Working through a nanobody against a Cas2 strand-and-helix site, one substitution at a time

The target is the CRISPR-associated endoribonuclease Cas2 from a Candidatus Competibacteraceae bacterium. Cas2 is best known as the partner of Cas1 in acquiring new CRISPR spacers. The site is chemically mixed. Target strand residues W5, V63, R64, W65, Y66 and P67 lie beside helix residues R49, S50, L52, V53 and D54, with I56 and I58 in nearby loops. A binder therefore has to cover greasy surface while satisfying charged groups and exposed strand backbone. The binder is a nanobody, and both chains are numbered sequentially from their first residue. The starting design has no confidently predicted placement on the target, so its contacts are unknown at the outset. Every structure and every verdict below comes from computation; nobody has measured binding.

Target, Cas2: MRRLWAVCYDIVDDGRRRHVANTLEDHGERVQESVFECYLDAAMLAELRSRLVDLIDIHEDTVRWYPLCSWCTKRVVWAGSVGGTDDPPYFIV

Starting nanobody: QVQLVESGGGLVQPGGSLRLSCAASGIGFIPDLMGWYRQAPGKQRELVARSLSSGSIKYADSVKGRFTISRDNDKSTVYLQMNSLKPEDTAVYYCNIVYFNSRTGSLEGSWGQGTQVTVSS

Predicted structure:
Amino acid sequence: MRRLWAVCYDIVDDGRRRHVANTLEDHGERVQESVFECYLDAAMLAELRSRLVDLIDIHEDTVRWYPLCSWCTKRVVWAGSVGGTDDPPYFIV
Amino acid sequence: QVQLVESGGGLVQPGGSLRLSCAASGIGFIPDLMGWYRQAPGKQRELVARSLSSGSIKYADSVKGRFTISRDNDKSTVYLQMNSLKPEDTAVYYCNIVYFNSRTGSLEGSWGQGTQVTVSS
């Protein structure tokens, strides 16, 4: 069963950062400079983690995965012109 | 808190064997990566072997056929069997793990303190 994940990263080296971003583009869409939204099931998540552990420097870099439940997904709010509408389809509760 | 305990290093003659082990404590799940790196004097730390939880294994070209990595997920322990040791294998060997912490939602890593392996006659 697939679920929406927010994948956030802070990668120190420019080269590693590019490789991480390119990898995430295969799995989802960039929604902020260092944030992707990826629709993943358990196997896809494990594959993505496997690719990223080989790319990052665990001493310097961080990667965080936030699972979004269907309730939480309906409460995501955005502003501005990037990736959304001016009138979001739901409210923060 | 994650703690790594390395053992098995020492002095050995060329052609000899050593088995390194690294036990990780303080984690309640299977690490995404367990591996061994080494650093010889005047050189940068380099990958020797690593094992992913997927079953994928990678060796440095210089140790293929001589070294074998294995892991015991029940004990959160990784092993490095080093056979046919050569003087150029002399280095400090470091255990490394990478794991996903579901409480923080992040990949986290830890390094051991290192164990000296010396191959000399």
């Amino acid at each position: 069963m697939r679920r929406l994940w927010a994948v956030c990263y802070d990668i120190v080296d420019d080269g590693r950062r590019r490789h991480v971003a390119n990898t995430l583009e295969d799995h989802g869409e960039r929604v902020q400079e260092s944030v992707f939204e990826c629709y993943l099931d358990a196997a896809m998540l494990a594959e993505l983690r496997s690719r990223l552990v080989d790319l990052i420097d665990i001493h310097e870099d961080t990667v965080r995965w936030y699972p979004l439940c269907s309730w939480c997904t309906k409460r995501v709010v955005w502003a501005g012109s990037v990736g959304g509408t001016d009138d979001p389809p739901y409210f923060i509760v | 808190q994650v703690q790594l305990v390395e053992s098995g290093g020492g002095l050995v003659q060329p052609g000899g064997s050593l088995r390194l082990s690294c036990a990780a404590s303080g984690i309640g799940f299977i690490p995404d990566l367990m591996g061994w790196y080494r650093q010889a004097p005047g050189k940068q730390r380099e990958l020797v072997a690593r094992s992913l939880s997927s079953g994928s294994i990678k060796y440095a070209d210089s140790v293929k056929g001589r070294f074998t990595i294995s892991r015991d997920n029940d004990k959160s322990t990784v092993y490095l069997q080093m056979n046919s040791l050569k003087p150029e294998d002399t280095a400090v060997y470091y255990c490394n793990i990478v794991y996903f912490n579901s409480r923080t939602g992040s990949l986290e890593g830890s390094w051991g303190q290192g164990t000296q392996v010396t191959v000399s006659s």

1. The first candidate carries L107N and G109E, both in CDR3, and the modelled interface deteriorates. The incumbent stays the starting design. L107N replaces a greasy side chain with a polar one, and G109E adds bulk and a negative charge. Neither the old nor the new version is placed confidently, so no contacts explain the result, and the two substitutions can't be separated.

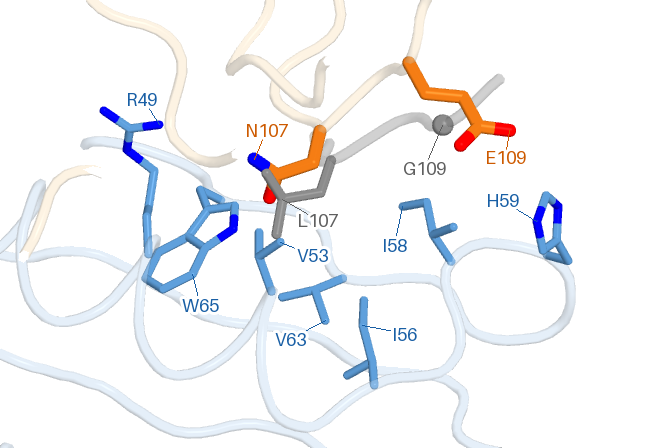
Close-up of L107N and G109E, old side chains gray, new ones orange, and target residues including V53, V63 and W65 in blue. In every panel, a dashed line is a polar contact in that particular model; some don't hold up in repeat predictions, and the text doesn't count them.

2. Next come L52E in CDR2 and V98R in CDR3. The predicted effect is negative, and the incumbent is kept. Both substitutions exchange a hydrophobic side chain for a charged one, which may suit a partly greasy site poorly. That rests on general chemistry alone, since there is again no reliable pose before or after.

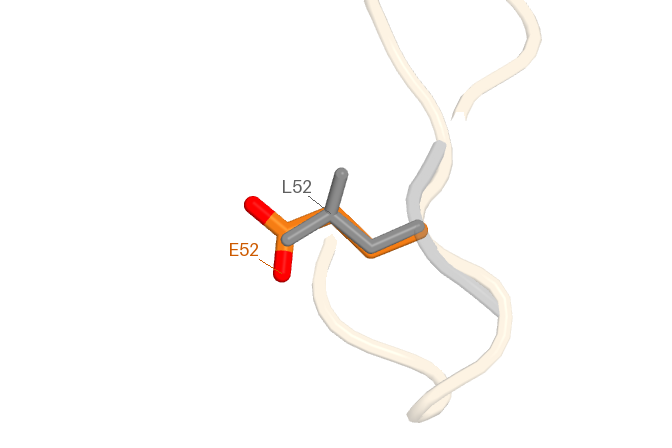
Close-up of L52E, with the old binder laid onto the new pose and no target residue near enough to be drawn.

3. This candidate has a single substitution, G105L in CDR3. The modelled interface improves, and L105 joins the incumbent. Before it, G105 had no trustworthy contacts. Now L105 pairs backbone to backbone with the target's W65 through a hydrogen bond, and its side chain lies against the target's Y66. A likely reason is that leucine offers hydrophobic surface to the tyrosine ring, where glycine has no side chain to offer.

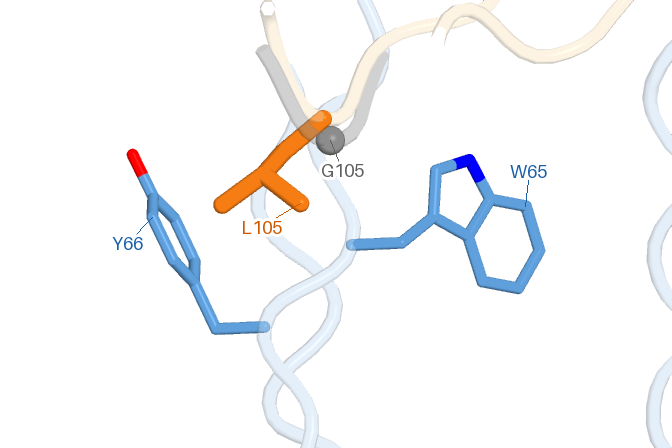
Close-up of G105L beside the target's W65 and Y66.

4. R50H in CDR2 is tried with F100M in CDR3. The modelled interface deteriorates, so R50 and F100 remain. In the incumbent, R50 forms a salt bridge with the target's D54, and F100 rests on the target's R49 and W65. With both substitutions in place, the confident placement disappears. Losing arginine's full positive charge opposite D54 could contribute, but the pair leaves the blame unassigned.

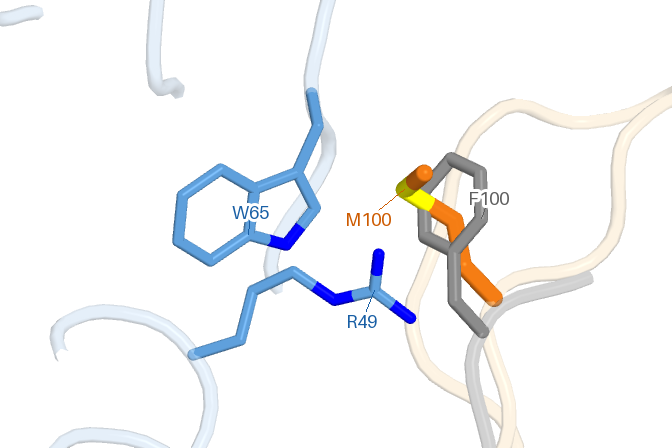
Close-up of F100M near the target's R49 and W65.

5. Three substitutions arrive together: S54G in CDR2, plus F100M and L107F in CDR3. The predicted effect is positive, and all three are carried forward. S54 made only marginal contact with the target's S50, and G54 makes none that lasts. M100 covers the same R49 and W65 as F100 did. The biggest visible change is at 107: leucine touched V53, while phenylalanine reaches R49, L52, V53, I56, V63 and W65, keeping the backbone hydrogen bond with V63. Binder residues L52 and K58 also now engage D54, K58 through a salt bridge. The larger aromatic surface plausibly helps, though this trial doesn't isolate it.

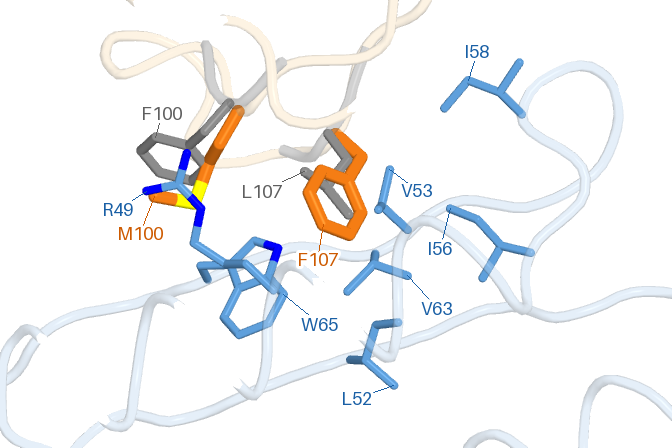
Close-up of L107F and F100M, with target residues including R49, V53, I56, V63 and W65.

6. L52T in CDR2 and G109A in CDR3 make up this candidate. The modelled interface improves, and both become part of the incumbent. L52 only lay against the target's D54. T52 hydrogen-bonds to S50 and touches both V53 and D54. G109 sat at the edge of contact with I58, and A109 now packs there. R50 adds a hydrogen bond to the backbone of D54, and G54's backbone bonds to S50. Threonine's mix of polar and greasy character seems to fit this mixed patch, but credit is shared with G109A.

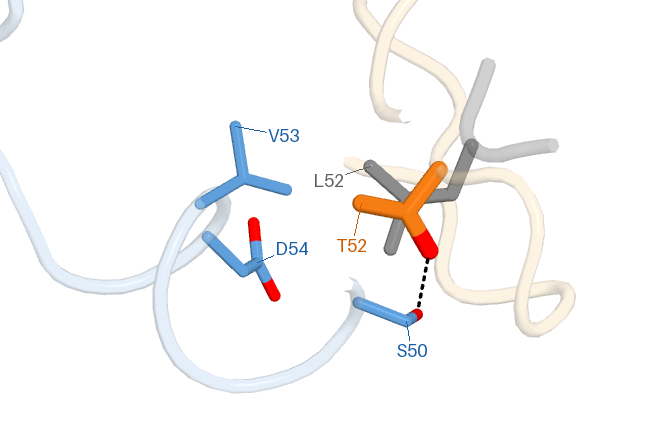
Close-up of L52T with the target's S50, V53 and D54.

7. G54S and F107L are introduced together, one in each of CDR2 and CDR3. The modelled interface deteriorates sharply, and the incumbent holds. S54 still hydrogen-bonds to the target's S50. L107 keeps its backbone bond with V63 but packs only on V63, giving up R49, L52, V53, I56 and W65. T52 also loses its contact with V53. The smaller side chain probably leaves hydrophobic surface uncovered, although two changes were made.

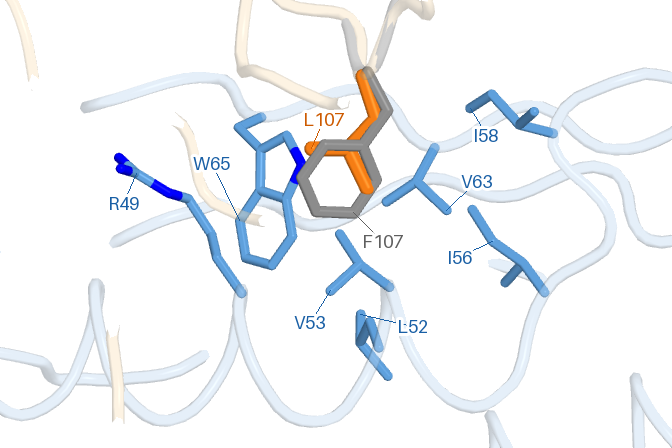
Close-up of F107L among target residues including R49, L52, V53, I56, V63 and W65.

8. L105I stands alone, and its predicted effect is negative. L105 is retained. Isoleucine keeps the backbone pairing with the target's W65 and the contact with Y66, and even adds R64. Elsewhere, R50 stops packing against D54. The local contacts don't account for the drop; the different branching of isoleucine may simply fit less well.

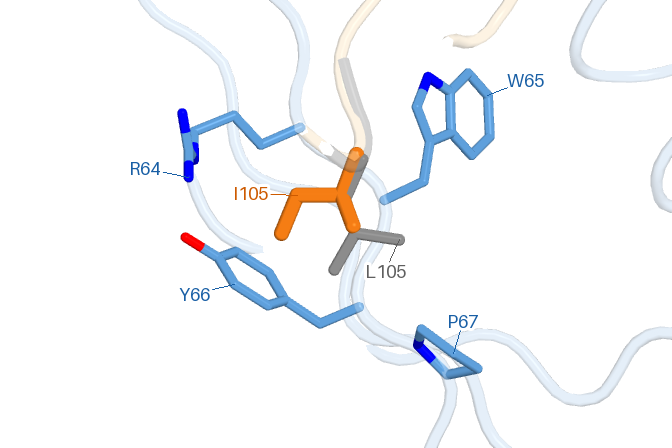
Close-up of L105I near the target's R64, W65, Y66 and P67.

9. Here T52L in CDR2 accompanies F107Y in CDR3. The predicted effect is strongly negative, and the incumbent is unchanged. T52's hydrogen bond to S50 and F107's broad hydrophobic packing both vanish along with the confident pose. Tyrosine brings a hydroxyl group that may be awkward to bury among greasy residues, but T52L could be equally responsible.

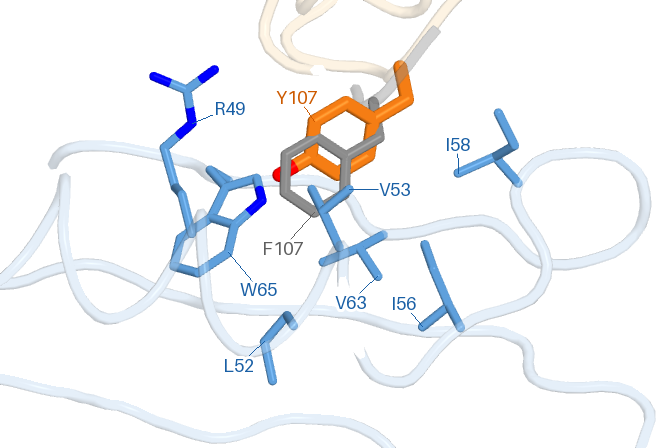
Close-up of F107Y, with target residues including L52, V53, I56, V63 and W65.

10. G54D in CDR2 is tested by itself. The modelled interface deteriorates, so G54 stays. Its backbone hydrogen bond to the target's S50 gives way to side-chain packing on S50, while the neighbouring S53 picks up a hydrogen bond there. R50 loses its packing on D54 and its bond to that residue's backbone, and T52 lets go of V53. One plausible reason is the added negative charge in a region where the target already presents D54.

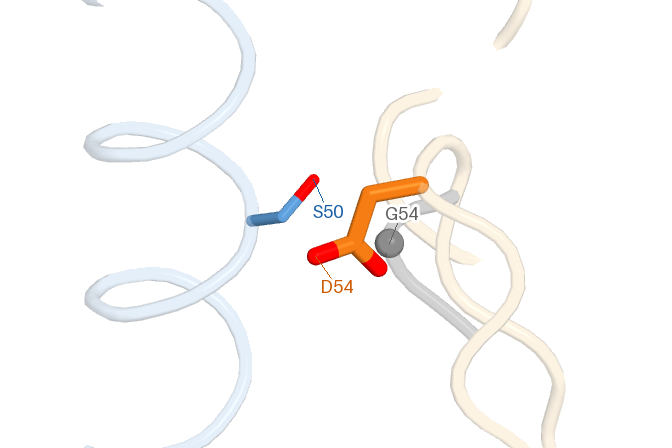
Close-up of G54D and the target's S50.

11. T52R, alone in CDR2, has a strongly negative predicted effect. The incumbent keeps T52, with its hydrogen bond to S50 and its packing on V53 and D54. Once arginine is there, no confident placement survives. An acidic target residue nearby evidently isn't enough to make a positive charge welcome; the much larger side chain may not fit.

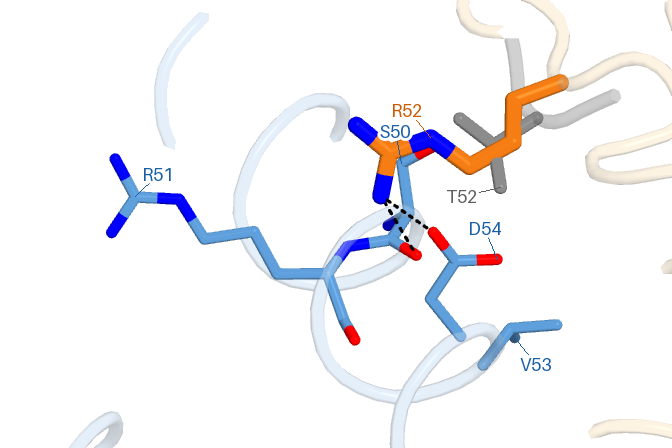
Close-up of T52R with the target's S50, R51, V53 and D54.

12. At the same position, T52H is the next single substitution. The modelled interface again deteriorates sharply, and T52 remains. Histidine can also hydrogen-bond, yet the reliable pose is lost, and with it the contacts to S50, V53 and D54. Size is again a reasonable suspect, though without a pose it can't be checked.

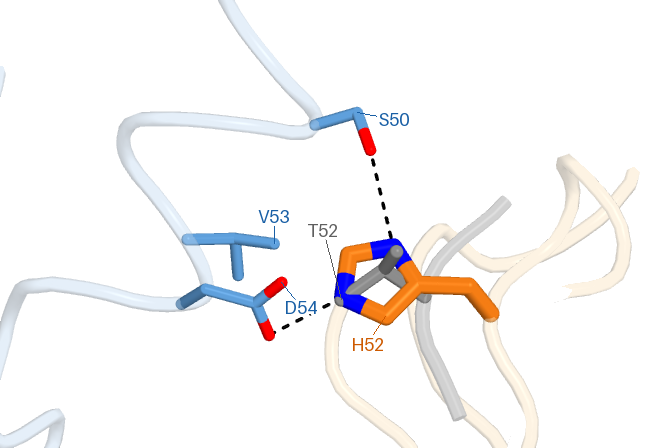
Close-up of T52H with the target's S50, V53 and D54.

13. K58Y in CDR2 is combined with M100F in CDR3. The predicted effect is strongly negative, and neither is adopted. F100 packs on the target's R49 and W65 just as M100 does. Y58, by contrast, has no lasting contact where K58 made a salt bridge with D54. F107 loses its backbone bond with V63 and R50 its packing on D54, while L105 gains P67. Removing the positive charge opposite D54 is the likelier cause, but not a proven one.

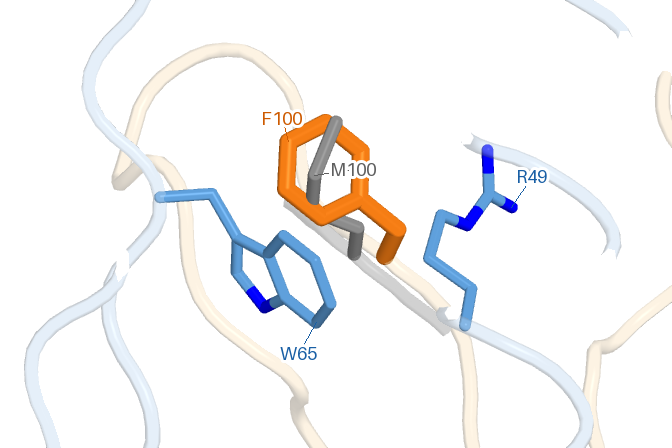
Close-up of M100F beside the target's R49 and W65.

14. M100L and L105G, both in CDR3, come next. The modelled interface deteriorates, leaving M100 and L105 in place. L100 still covers R49 and W65. G105 keeps the backbone bond with W65 but no longer touches Y66, as expected when the side chain is removed. That lost hydrophobic contact may explain the result, with some doubt because position 100 changed too.

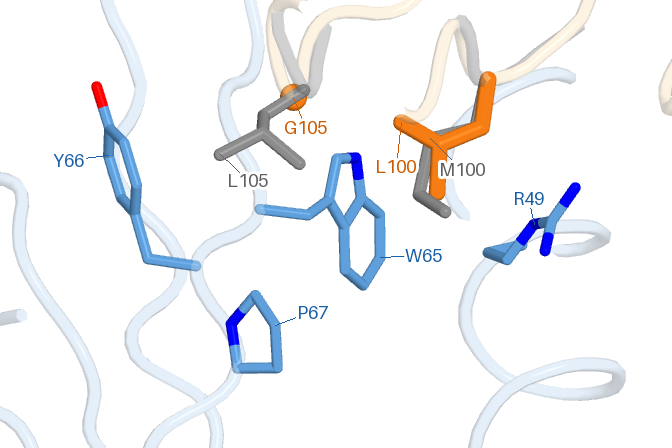
Close-up of L105G and M100L, with the target's R49, W65, Y66 and P67.

15. T52L and F107L are paired across CDR2 and CDR3. The predicted effect is strongly negative, and the incumbent stands. L52 touches only D54, without threonine's bond to S50 or its contact with V53. L107 packs on V53 and V63 and keeps its backbone bond, but abandons the rest of F107's footprint. R50 and G54 also lose contacts, though S53 gains a bond to S50. Less hydrophobic coverage at 107 probably matters, with T52L a possible contributor.

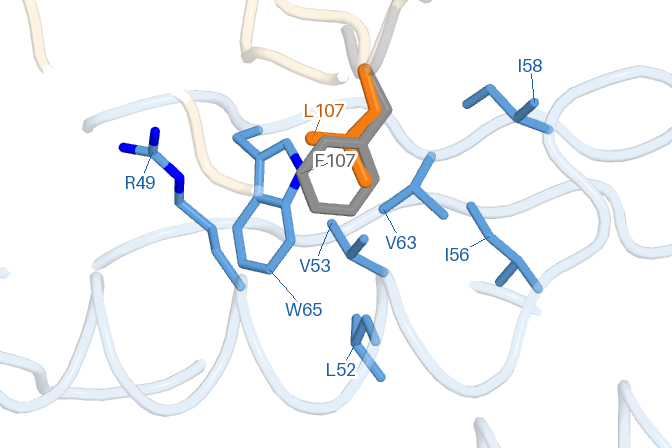
Close-up of F107L in the candidate that also carries T52L, with target residues including R49, V53, I56, V63 and W65.

16. F107L is now the only substitution, and the modelled interface deteriorates sharply. F107 stays. The backbone hydrogen bond with the target's V63 survives, yet side-chain packing shrinks to V63 alone. Since nothing else changed, the loss belongs to this position: the backbone bond isn't sufficient, and the wide aromatic surface appears to be needed.

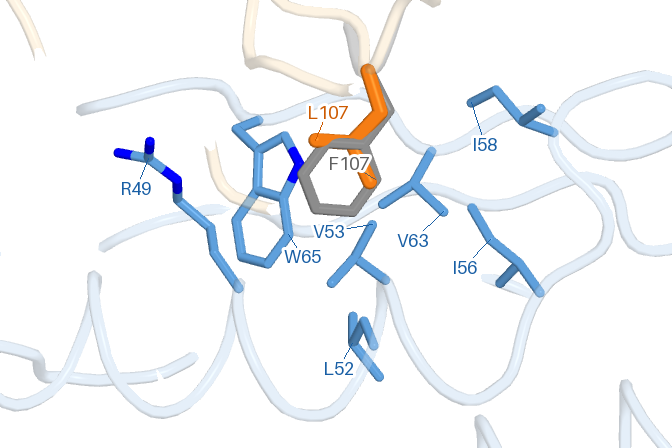
Close-up of F107L as a lone substitution, with target residues including R49, L52, V53, I56, V63 and W65.

17. P31I and D32E in CDR1 join F107L in CDR3. The predicted effect is strongly negative, and none is kept. P31 had no lasting contact, whereas D32 packs on R49 and V53 and forms a salt bridge with R49. The confident pose is gone afterwards. F107L is costly on its own, so this candidate says little about the CDR1 changes, even though D32E preserves the charge.

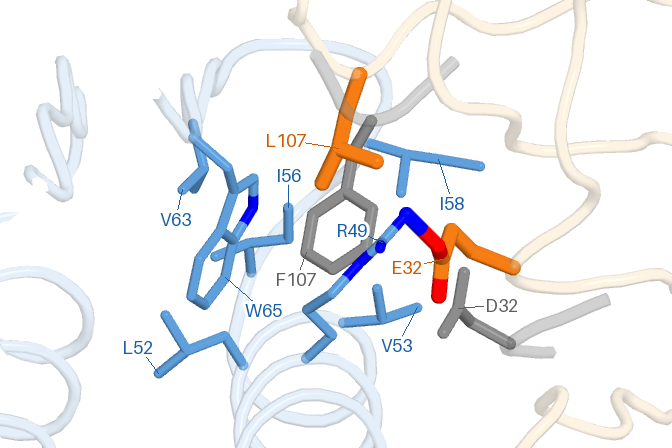
Close-up of F107L and D32E, with target residues including R49, V53, I56, V63 and W65.

18. The last candidate combines R50H in CDR2 with V98I in CDR3. The modelled interface improves, and both substitutions are carried forward. H50 hydrogen-bonds to the target's D54, replacing R50's salt bridge, packing and backbone bond. I98 packs on V53 and I58, exactly as V98 did, and G54 loses its backbone bond to S50. The contact list doesn't explain the gain; isoleucine's slightly larger hydrophobic surface may help.

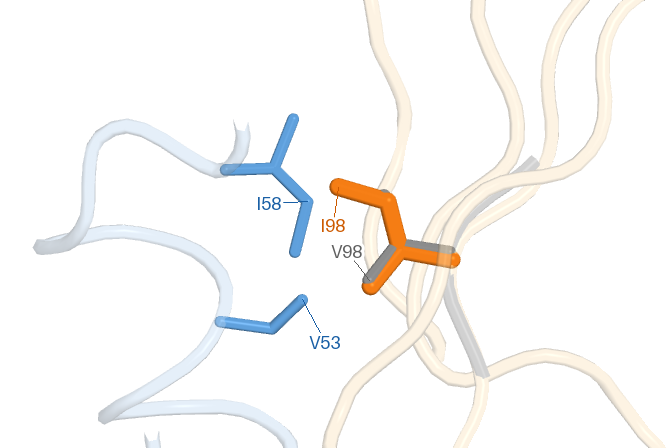
Close-up of V98I with the target's V53 and I58.

The overall best is therefore the candidate from paragraph 18, predicted to be far better than the starting design, with moderate confidence in its interface.

Final nanobody: QVQLVESGGGLVQPGGSLRLSCAASGIGFIPDLMGWYRQAPGKQRELVAHSTSGGSIKYADSVKGRFTISRDNDKSTVYLQMNSLKPEDTAVYYCNIIYMNSRTLSFEASWGQGTQVTVSS

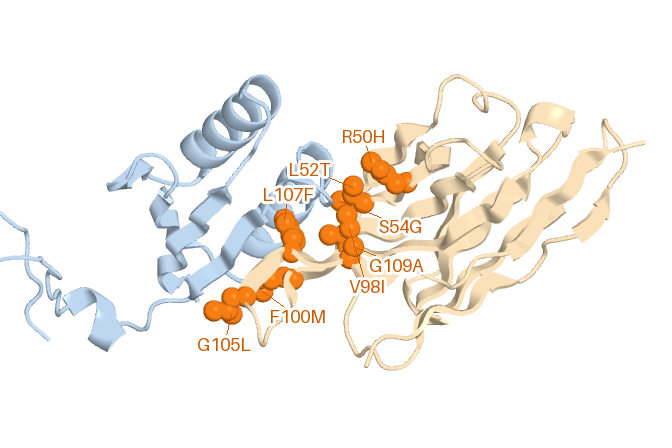
The whole final complex, target pale blue and binder pale orange, with side chains that differ from the start shown as orange spheres.

What this target wants, as far as the predictions go, is a greasy CDR3 flanked by well-placed polar and charged groups. Position 107 has the clearest case: they favor phenylalanine, which spans R49, L52, V53, I56, V63 and W65, and leucine alone is much worse. Position 105 favors leucine over glycine or isoleucine, pairing with W65's backbone and covering Y66. Position 100 needs a hydrophobic side chain over R49 and W65; methionine is in the final design, but its advantage over phenylalanine or leucine was never isolated. Small hydrophobic residues suit 98 and 109, facing I58, although both were only changed alongside others.

In CDR2, position 52 favors compact, polar threonine near S50, V53 and D54. Arginine and histidine each fail there alone, and leucine and glutamate appear only in losing pairs. D54 wants a partner: K58 supplies a salt bridge, and histidine at 50 a hydrogen bond, though R50H lost in one pairing and won in another. Glycine at 54 is preferred to aspartate, while its edge over serine is unproven. In CDR1, D32 is worth keeping for its salt bridge with R49. The predictions advise against shrinking 107, enlarging 52, or giving up the positive charge at 58, the last with some doubt because K58Y was never tried alone.